Researcher: This site poses a mixed problem. A strand offers mostly greasy side chains, and beside it runs a helix that is greasy on one face and studded with acids. A binder must bury oily surface without stranding polar groups, and answer negative charge where it appears. The target is a DUF1292 domain-containing protein from Eubacteriales, and the binder is an antibody Fv.

Target sequence: MDGGIVMEHNPLMSFNDGLEITYSDLKHNNGEDYIILYFEKPNGKESGFNSAKLKYPGNTFSEVNGFNESEMEELMKHAAKTAPLALEFSKEDSVAEV

Starting design, heavy and light variable domains: VH: QVQLKESGPGLVAPSQSLSITCTVSGFSLTSYIVNWVRQPPGKGLEWLGMILGAGITYYNSALKSRLSISKDNSKSQVFLKMNSLHTDDTARYYCARVYKKSIGYWGQGTTLTVSS VL: DIQMTQSPASLSASVGETVTITCRASGNIVNLLAWYQQKQGKSPQLLVYYASKLADGVPSRFSGSGSGTQYSLKINSLQPEDFGSYYCQHYATLPYTFGGGTKLEIK

Predicted complex (target, then binder):
Amino acid sequence: MDGGIVMEHNPLMSFNDGLEITYSDLKHNNGEDYIILYFEKPNGKESGFNSAKLKYPGNTFSEVNGFNESEMEELMKHAAKTAPLALEFSKEDSVAEV
Amino acid sequence: QVQLKESGPGLVAPSQSLSITCTVSGFSLTSYIVNWVRQPPGKGLEWLGMILGAGITYYNSALKSRLSISKDNSKSQVFLKMNSLHTDDTARYYCARVYKKSIGYWGQGTTLTVSS
Amino acid sequence: DIQMTQSPASLSASVGETVTITCRASGNIVNLLAWYQQKQGKSPQLLVYYASKLADGVPSRFSGSGSGTQYSLKINSLQPEDFGSYYCQHYATLPYTFGGGTKLEIK
């Protein structure tokens, strides 16, 4: 536990265009380790955000809201660059600090 | 105890290549990120890049074309290579291990002077 | 790239004084910010991570604060060993970048 709080949307990266990427705690299913990356970007409305989820490894997007095809291509570029780092951080987070 | 120690050539001529070795102890390179940072004399810190436990690398985009980070996990060594050296590359070079996503354990650094 | 603007570049203070060093990011860094201390001739040492969390062994007279694009390091009741250089650094996007540094000198 880092400071005694478990965060479901752990900070990973933030960009000048308002895109924020967070990652889940490390997950286990059928013997496989994975994480979910969360993408959120203000859409110009008061409470509105575009959002998407990506399962890594596997690079499967789901729950896509508001992003168009060109924007999703950009999200995949971000995911390719950042998902391995997020997985490394999630593994480090899951081990007690020793 | 976590320790990192850099070793390099000290003095190199312009246009040649640099190789600096970071030897680590007290932790496994398969489990921790190692960063490279440099500091020109009397100036601030510049992040060069990092290598993950899994071996994936990230580089400062300004230097990416000249820079390579690799490692040998069994020898507990991380390598920084830089091609096409300029006098502006004169600096103290550090390797450092991750701590809480930041840069927490630093080597003592090794000085590189690029001079004709 | 996100740039860090650190101020002041140099600062003179007496033992016992309280000082504040600031960093402004060119974009929101969501508290992914660290502070480092570098004493003359030595390697940098981590003081603060995640904007406000003290690294192990760092005296409680150090504190980090801020959010969004504005962050500060405060040093209460300066001690002789606190003189040296201080750097902020974000890790909110690649590449990571450092502020230009603040040299804290004894008055």
């Amino acid at each position: 536990m880092d400071g005694g709080i478990v965060m479901e949307h752990n900070p990973l990266m933030s960009f000048n265009d308002g895109l924020e990427i967070t990652y889940s705690d490390l997950k286990h299913n059928n013997g496989e380790d994975y994480i979910i990356l969360y993408f959120e970007k203000p859409n110009g409305k008061e409470s509105g955000f575009n959002s998407a989820k990506l399962k890594y490894p596997g690079n499967t997007f789901s729950e896509v809201n508001g992003f168009n095809e060109s924007e999703m291509e950009e999200l995949m570029k971000h995911a390719a660059k950042t998902a391995p780092l997020a997985l490394e951080f999630s593994k480090e987070d899951s081990v007690a600090e020793v | 105890q976590v320790q990192l120690k850099e070793s390099g050539p000290g003095l190199v001529a312009p246009s040649q290549s640099l190789s600096i070795t970071c030897t680590v102890s007290g932790f496994s390179l398969t489990s921790y990120i190692v960063n490279w940072v440099r500091q020109p004399p009397g100036k601030g810190l510049e992040w060069l890049g990092m290598i993950l436990g899994a071996g994936i690398t990230y580089y400062n985009s300004a230097l990416k074309s000249r820079l390579s980070i690799s490692k040998d996990n069994s020898k507990s060594q991380v390598f920084l290579k830089m091609n096409s050296l300029h006098t502006d590359d004169t600096a103290r070079y550090y390797c450092a291990r991750v701590y809480k996503k930041s840069i927490g354990y630093w080597g003592q650094g090794t000085t590189l002077t690029v001079s004709s | 790239d996100i740039q860090m603007t650190q101020s002041p570049a140099s600062l003179s203070a007496s033992v016992g004084e309280t000082v504040t060093i600031t960093c402004r990011a060119s974009g929101n860094i969501v508290n992914l910010l660290a502070w480092y201390q570098q004493k003359q001739g030595k390697s940098p040492q981590l003081l603060v991570y995640y904007a406000s969390k003290l690294a192990d062994g760092v005296p409680s007279r150090f504190s980090g604060s801020g959010s969004g694009t504005q962050y500060s390091l405060k040093i209460n009741s300066l001690q002789p060993e606190d003189f040296g250089s201080y750097y902020c650094q974000h890790y909110a996007t690649l590449p990571y970048t450092f502020g230009g540094g603040t040299k804290l000198e004894i008055k």

Modeller: I number each chain sequentially as shown, with H: for heavy and L: for light. The structures here, and every statement about better or worse binding, are calculated and not measured, so whether any of these designs really binds is unknown. In the starting model, the heavy chain mostly covers the target's helix, around Lys81 to Glu97, and the light chain mostly covers the strand, around Pro11 to Ser14.

Researcher: Start with H:L52F in CDR-H2. H:Leu52 packs against the target's Pro84, Leu85 and Glu88. Tell me whether this substitution leaves the antibody binding the target better or worse than the starting design.

Modeller: Worse, by prediction, and by a wide margin, so the starting design remains the working design. The model no longer places Phe52 with any confidence. Phenylalanine is just as greasy but bulkier and flat, so I infer that its shape suits this spot poorly.

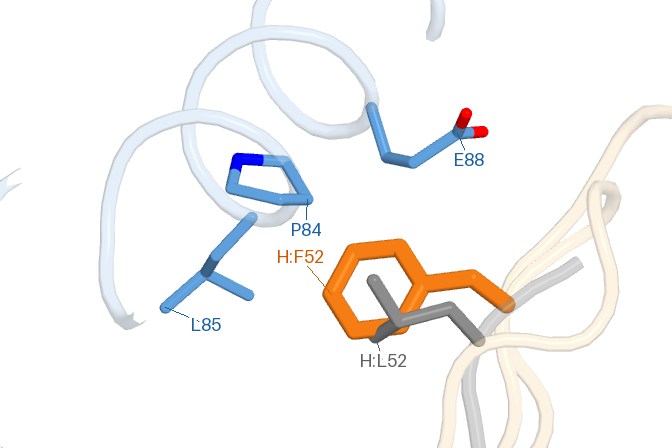
H:L52F beside the target's Pro84, Leu85 and Glu88, with the old side chain in gray, the new one in orange and the target in blue. Throughout, dashed lines are the polar contacts of just the one model drawn; the discussion ignores those that don't recur across predictions.

Researcher: Now a triple mutant, H:L52M+L:L32I+L:Y96F. H:Leu52 we know. L:Leu32, in CDR-L1, packs on the target's Pro11 and Leu12, while L:Tyr96, in CDR-L3, only grazes Leu85 and Phe89. Would you expect this to loosen the binder's hold?

Modeller: Yes, it is expected to loosen it greatly, and the working design is unchanged. None of the three new side chains settles into a reliable position. All three substitutions stay largely nonpolar, so lost greasiness is not an obvious cause, and the trio cannot show which one does the harm.

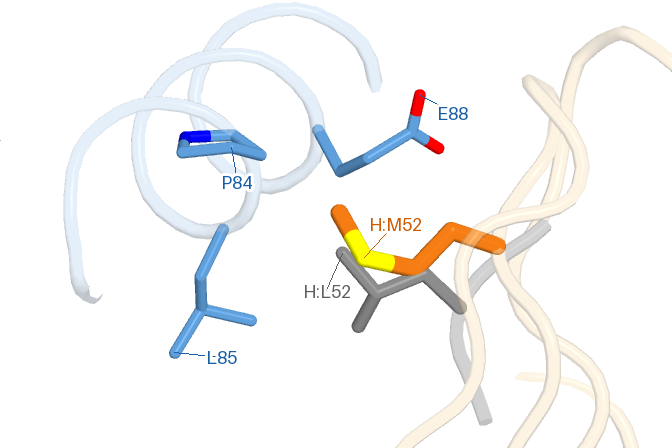
H:L52M, one of the three substitutions, beside the target's Pro84, Leu85 and Glu88.

Researcher: Take L:L32F alone, at the leucine that packs on Pro11 and Leu12. What does it do to the strength of the complex?

Modeller: It is predicted to weaken it severely, and the mutant is dropped. Phe32 still covers Pro11 and Leu12, and H:Lys101 picks up a salt bridge with the target's Asp93. But L:Asn28 loses its backbone hydrogen bond to Ser14, L:Tyr50 leaves Pro11, and H:Lys101 no longer packs on Tyr23. The larger ring probably disturbs its neighbors more than it helps.

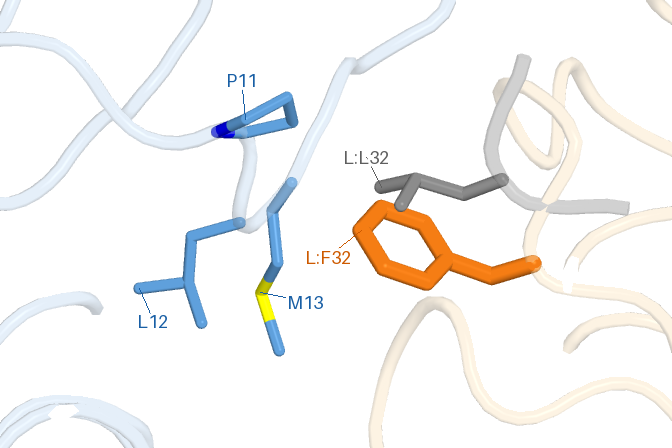
L:L32F beside the target's Pro11, Leu12 and Met13.

Researcher: H:Y58F, in CDR-H2, removes a single hydroxyl. H:Tyr58 packs on the target's Lys81 and Leu85, and its side chain hydrogen-bonds to the backbone of both. Is this mutant an improvement over the working design?

Modeller: No, the prediction is a step backward, plain but not drastic, and the tyrosine stays. Phe58 keeps its packing on Lys81 but has neither hydrogen bond nor contact with Leu85. The likely reason is simple: without the hydroxyl, the side chain cannot satisfy those polar backbone groups.

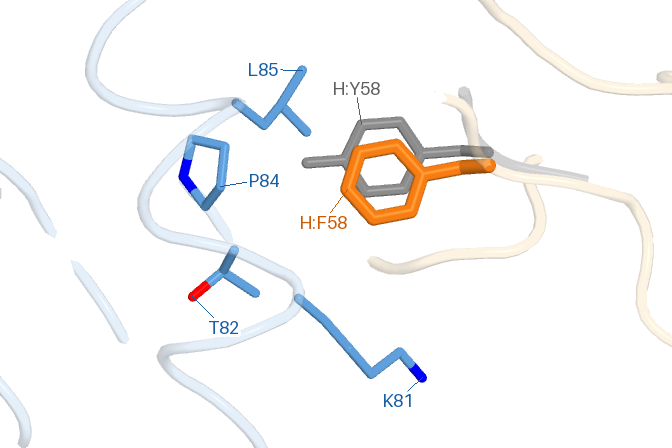
H:Y58F beside the target's Lys81, Thr82, Pro84 and Leu85.

Researcher: L:L94N is in CDR-L3, where L:Leu94 packs on the target's Met13 and Lys81. Does the binder hold the target better or worse than the working design with this substitution?

Modeller: Much worse, according to the predictions, so L:Leu94 is retained. The model finds no dependable placement for Asn94. A polar amide is probably a poor replacement for a greasy side chain that sits against methionine and the carbon chain of a lysine.

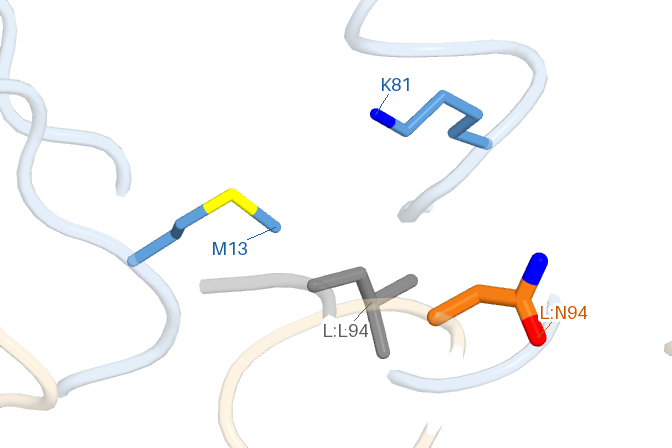
L:L94N beside the target's Met13 and Lys81.

Researcher: Consider H:L52F+H:Y58N+L:Y96L. This touches the leucine over Pro84, Leu85 and Glu88, the tyrosine bonded to the backbone of Lys81 and Leu85, and the light-chain tyrosine that grazes Leu85 and Phe89. Should we expect a looser grip?

Modeller: Yes, far looser in the predictions, and the working design stands. All three new side chains lack a trustworthy position. H:L52F already does badly alone, and asparagine is too short to stand in for tyrosine, but the shares of blame cannot be separated here.

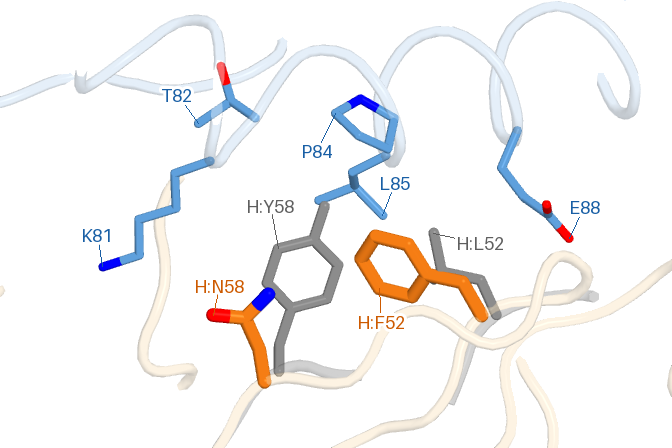
H:L52F and H:Y58N, laid onto the earlier design's pose, beside the target's Lys81, Thr82, Pro84, Leu85 and Glu88.

Researcher: H:K101R, in CDR-H3, keeps the positive charge. H:Lys101 hydrogen-bonds to the target's Tyr23 and packs on Tyr23 and Phe89. What happens to the strength of the complex?

Modeller: It is predicted to weaken, clearly though not drastically, so the lysine stays. Arg101 keeps the hydrogen bond to Tyr23 and the packing on Phe89, and adds a hydrogen bond to the backbone of Pro11, but it no longer packs on Tyr23. On balance, these contacts don't explain the drop.

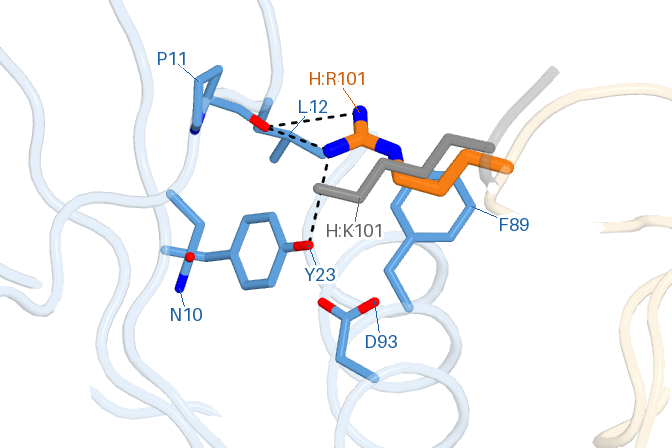
H:K101R beside the target's Asn10, Pro11, Leu12, Tyr23, Phe89 and Asp93.

Researcher: L:Y91S, in CDR-L3, swaps a big aromatic for a very small polar residue. L:Tyr91 makes only slight contact with the target's Leu12. Is the mutant an improvement?

Modeller: Yes, a predicted improvement, and it becomes the working design. Ser91 touches Leu12 as lightly as before. Elsewhere, H:Ala54 gains a backbone hydrogen bond to Glu88, while L:Tyr50 loses Pro11 and L:Leu94 loses Lys81. That mixed exchange doesn't account for the gain, though little direct contact was at stake.

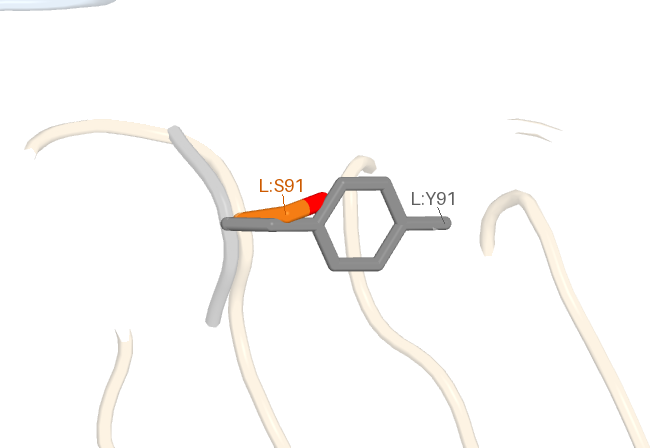
L:Y91S, old and new side chains, with no target residue close enough to be drawn.

Researcher: On that new background, L:A92R. L:Ala92, in CDR-L3, pairs backbone to backbone with the target's Ser14. Does the binder do better or worse with arginine there?

Modeller: Worse, and the predicted loss is large, so the mutant is set aside. Arg92 packs on Pro11 and forms a salt bridge with the target's Glu20, but the pairing with Ser14 is gone. L:Asn28 and L:Val30 also lose Ser14, and L:Leu32 loses Leu12. A long, charged side chain seems too big for this place, and one salt bridge doesn't make up for it.

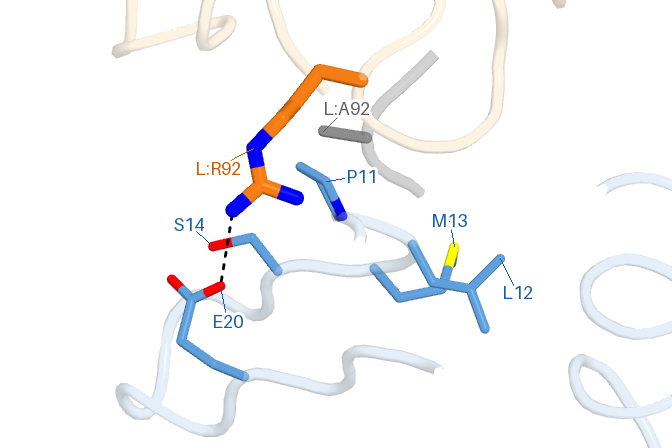
L:A92R beside the target's Pro11, Leu12, Met13, Ser14 and Glu20.

Researcher: L:V30I, in CDR-L1, adds one carbon. L:Val30 packs on the target's Ser14. Would you expect the hold to loosen?

Modeller: No, it is expected to tighten, and this mutant becomes the working design. Ile30 reaches Pro11 and Met13 as well as Ser14. The extra greasy surface probably suits those two nonpolar neighbors.

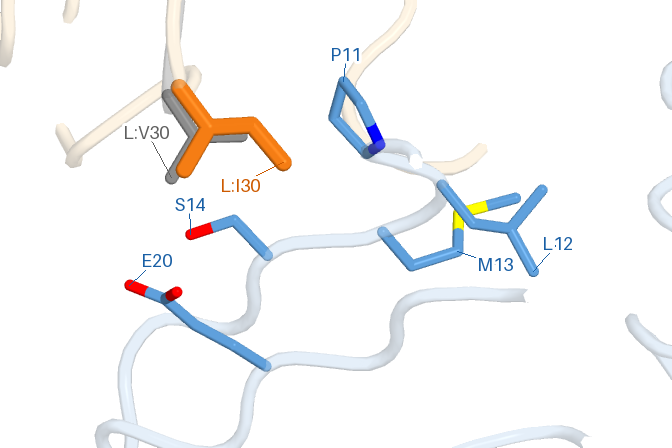
L:V30I beside the target's Pro11, Leu12, Met13, Ser14 and Glu20.

Researcher: L:G27R, also in CDR-L1, puts a long positive side chain where L:Gly27 just brushes the target's Asn16. What does it do to the strength of the complex?

Modeller: Nothing notable is predicted, and the working design keeps its glycine. Yet the new contacts look generous: Arg27 hydrogen-bonds to Ser14 and Asn16 and packs on Phe15 and Asn16, and H:Ile33 gains packing on Glu88. The contacts don't show why this brings no benefit.

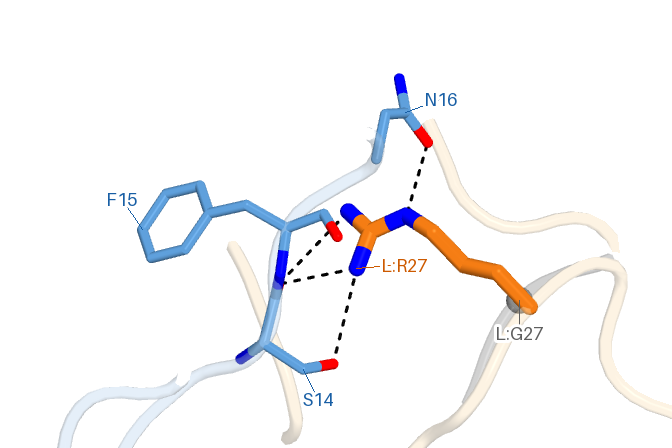
L:G27R beside the target's Ser14, Phe15 and Asn16.

Researcher: Back to position 30 with L:I30T. L:Ile30 now packs on Pro11, Met13 and Ser14. Is the threonine mutant an improvement over the working design?

Modeller: No, it is a predicted step backward of moderate size, and the isoleucine stays. Thr30 hydrogen-bonds to Ser14 but gives up the packing, and L:Asn28 loses its own backbone hydrogen bond to Ser14. Threonine is smaller and more polar, which probably costs more than the new bond returns.

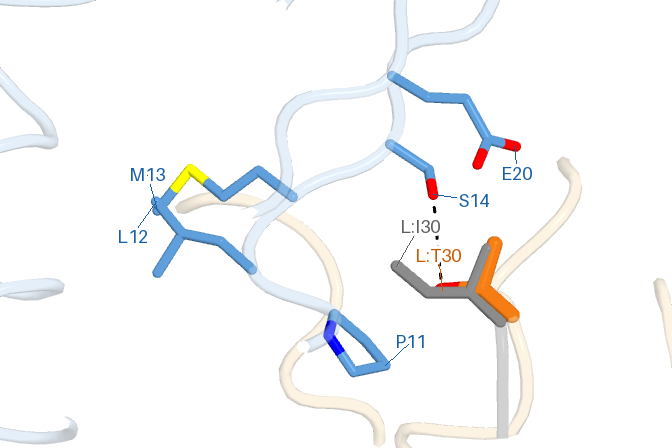
L:I30T beside the target's Pro11, Leu12, Met13, Ser14 and Glu20.

Researcher: H:L52Q puts a polar amide at the leucine over Pro84, Leu85 and Glu88. Better or worse binding than the working design?

Modeller: Much worse, the predictions say, so H:Leu52 remains. Gln52 touches the same three target residues, while H:Met50 loses its packing on Leu85. The number of neighbors is preserved but their chemistry is not matched: I infer that a polar group is being pressed against proline and leucine.

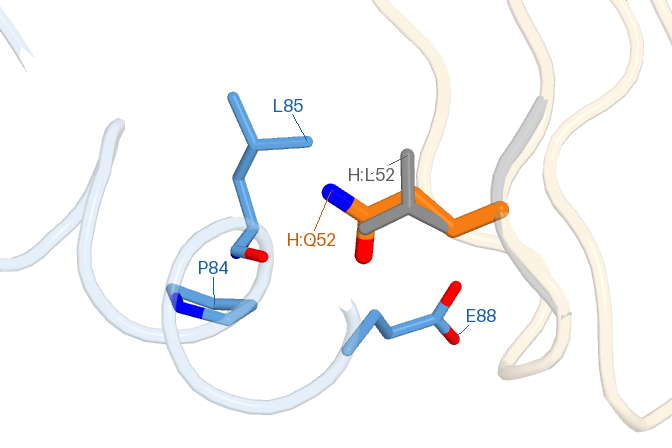
H:L52Q beside the target's Pro84, Leu85 and Glu88.

Researcher: H:Y99W is in CDR-H3, where H:Tyr99 has no lasting contact with the target. Does the larger aromatic loosen the hold?

Modeller: No, the predicted hold is about unchanged, and the working design keeps its tyrosine. Trp99 only skims the target's Glu92 and Glu97. A bulky aromatic has little to offer two acids at that distance, which may be why nothing shifts.

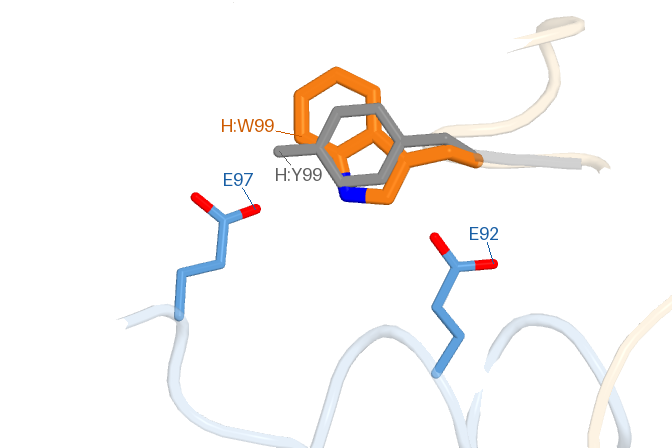
H:Y99W beside the target's Glu92 and Glu97.

Researcher: Now H:G53A+H:A54V+L:T93N. H:Gly53 and H:Ala54, in CDR-H2, each make a backbone hydrogen bond to the target's Glu88. L:Thr93, in CDR-L3, lightly touches Met13, Ser14 and Phe15. What does the trio do to the strength of the complex?

Modeller: It is predicted to strengthen it, and the triple mutant becomes the working design. Ala53 and Val54 keep their backbone bonds to Glu88. Asn93 packs on Met13 and Phe15, and its side chain hydrogen-bonds to the backbone of Ser14. Those new contacts are a plausible source of the gain, but the three substitutions are never separated, so none can claim it.

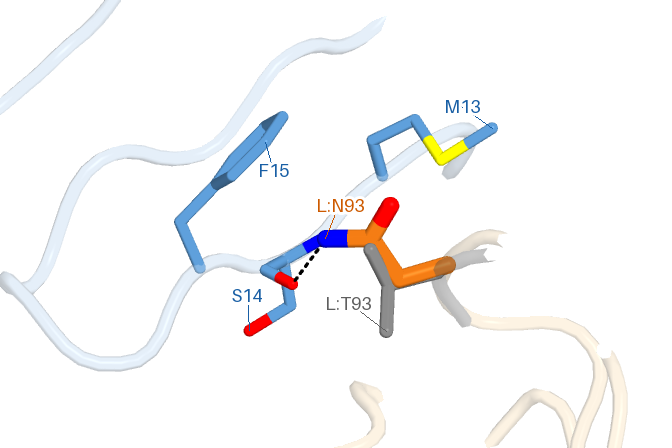
L:T93N, one of the three substitutions, beside the target's Met13, Ser14 and Phe15.

Researcher: Where does that leave the design overall?

Modeller: This is the overall best, predicted to bind far better than the starting design. It carries L:Y91S, L:V30I, H:G53A, H:A54V and L:T93N.

Final design: VH: QVQLKESGPGLVAPSQSLSITCTVSGFSLTSYIVNWVRQPPGKGLEWLGMILAVGITYYNSALKSRLSISKDNSKSQVFLKMNSLHTDDTARYYCARVYKKSIGYWGQGTTLTVSS VL: DIQMTQSPASLSASVGETVTITCRASGNIINLLAWYQQKQGKSPQLLVYYASKLADGVPSRFSGSGSGTQYSLKINSLQPEDFGSYYCQHSANLPYTFGGGTKLEIK

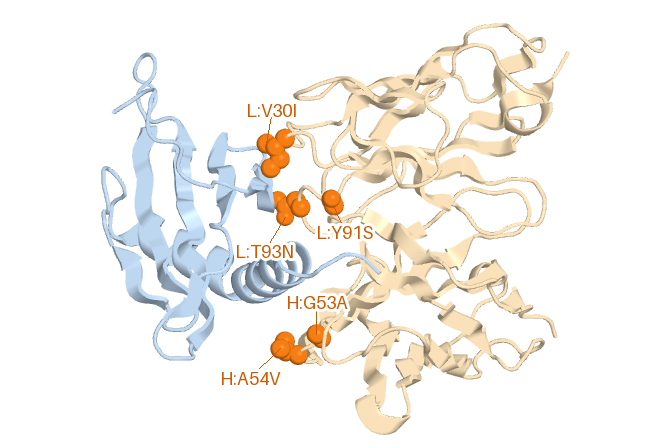
The whole final complex, with the target in pale blue, the binder in pale orange and the side chains that differ from the start as orange spheres.

Researcher: So what does this target want from a binder?

Modeller: On the helix, the predictions favor leucine at H:52. Phenylalanine and glutamine each fail badly there, and methionine fails in company. They favor tyrosine at H:58, where both the ring and the hydroxyl have work to do, and lysine over arginine at H:101. H:Lys100 forms a salt bridge with Glu97, sensible chemistry beside an acid, though it is never varied.

On the strand, they favor nonpolar side chains of the right size: leucine at L:32 and L:94, and isoleucine at L:30, ahead of valine and threonine. L:92 looks best kept small, so that its backbone can pair with Ser14. Serine is preferred to tyrosine at L:91, for reasons the contacts leave open. Asparagine at L:93 looks promising, but it is tested only alongside the H:53 and H:54 changes.

What to avoid is polar groups against the greasy patches, and bulk where the fit is close. Nor should new contacts be taken as proof of gain: the arginines at L:27, L:92 and H:101 all make new hydrogen bonds or salt bridges, and none is predicted to help.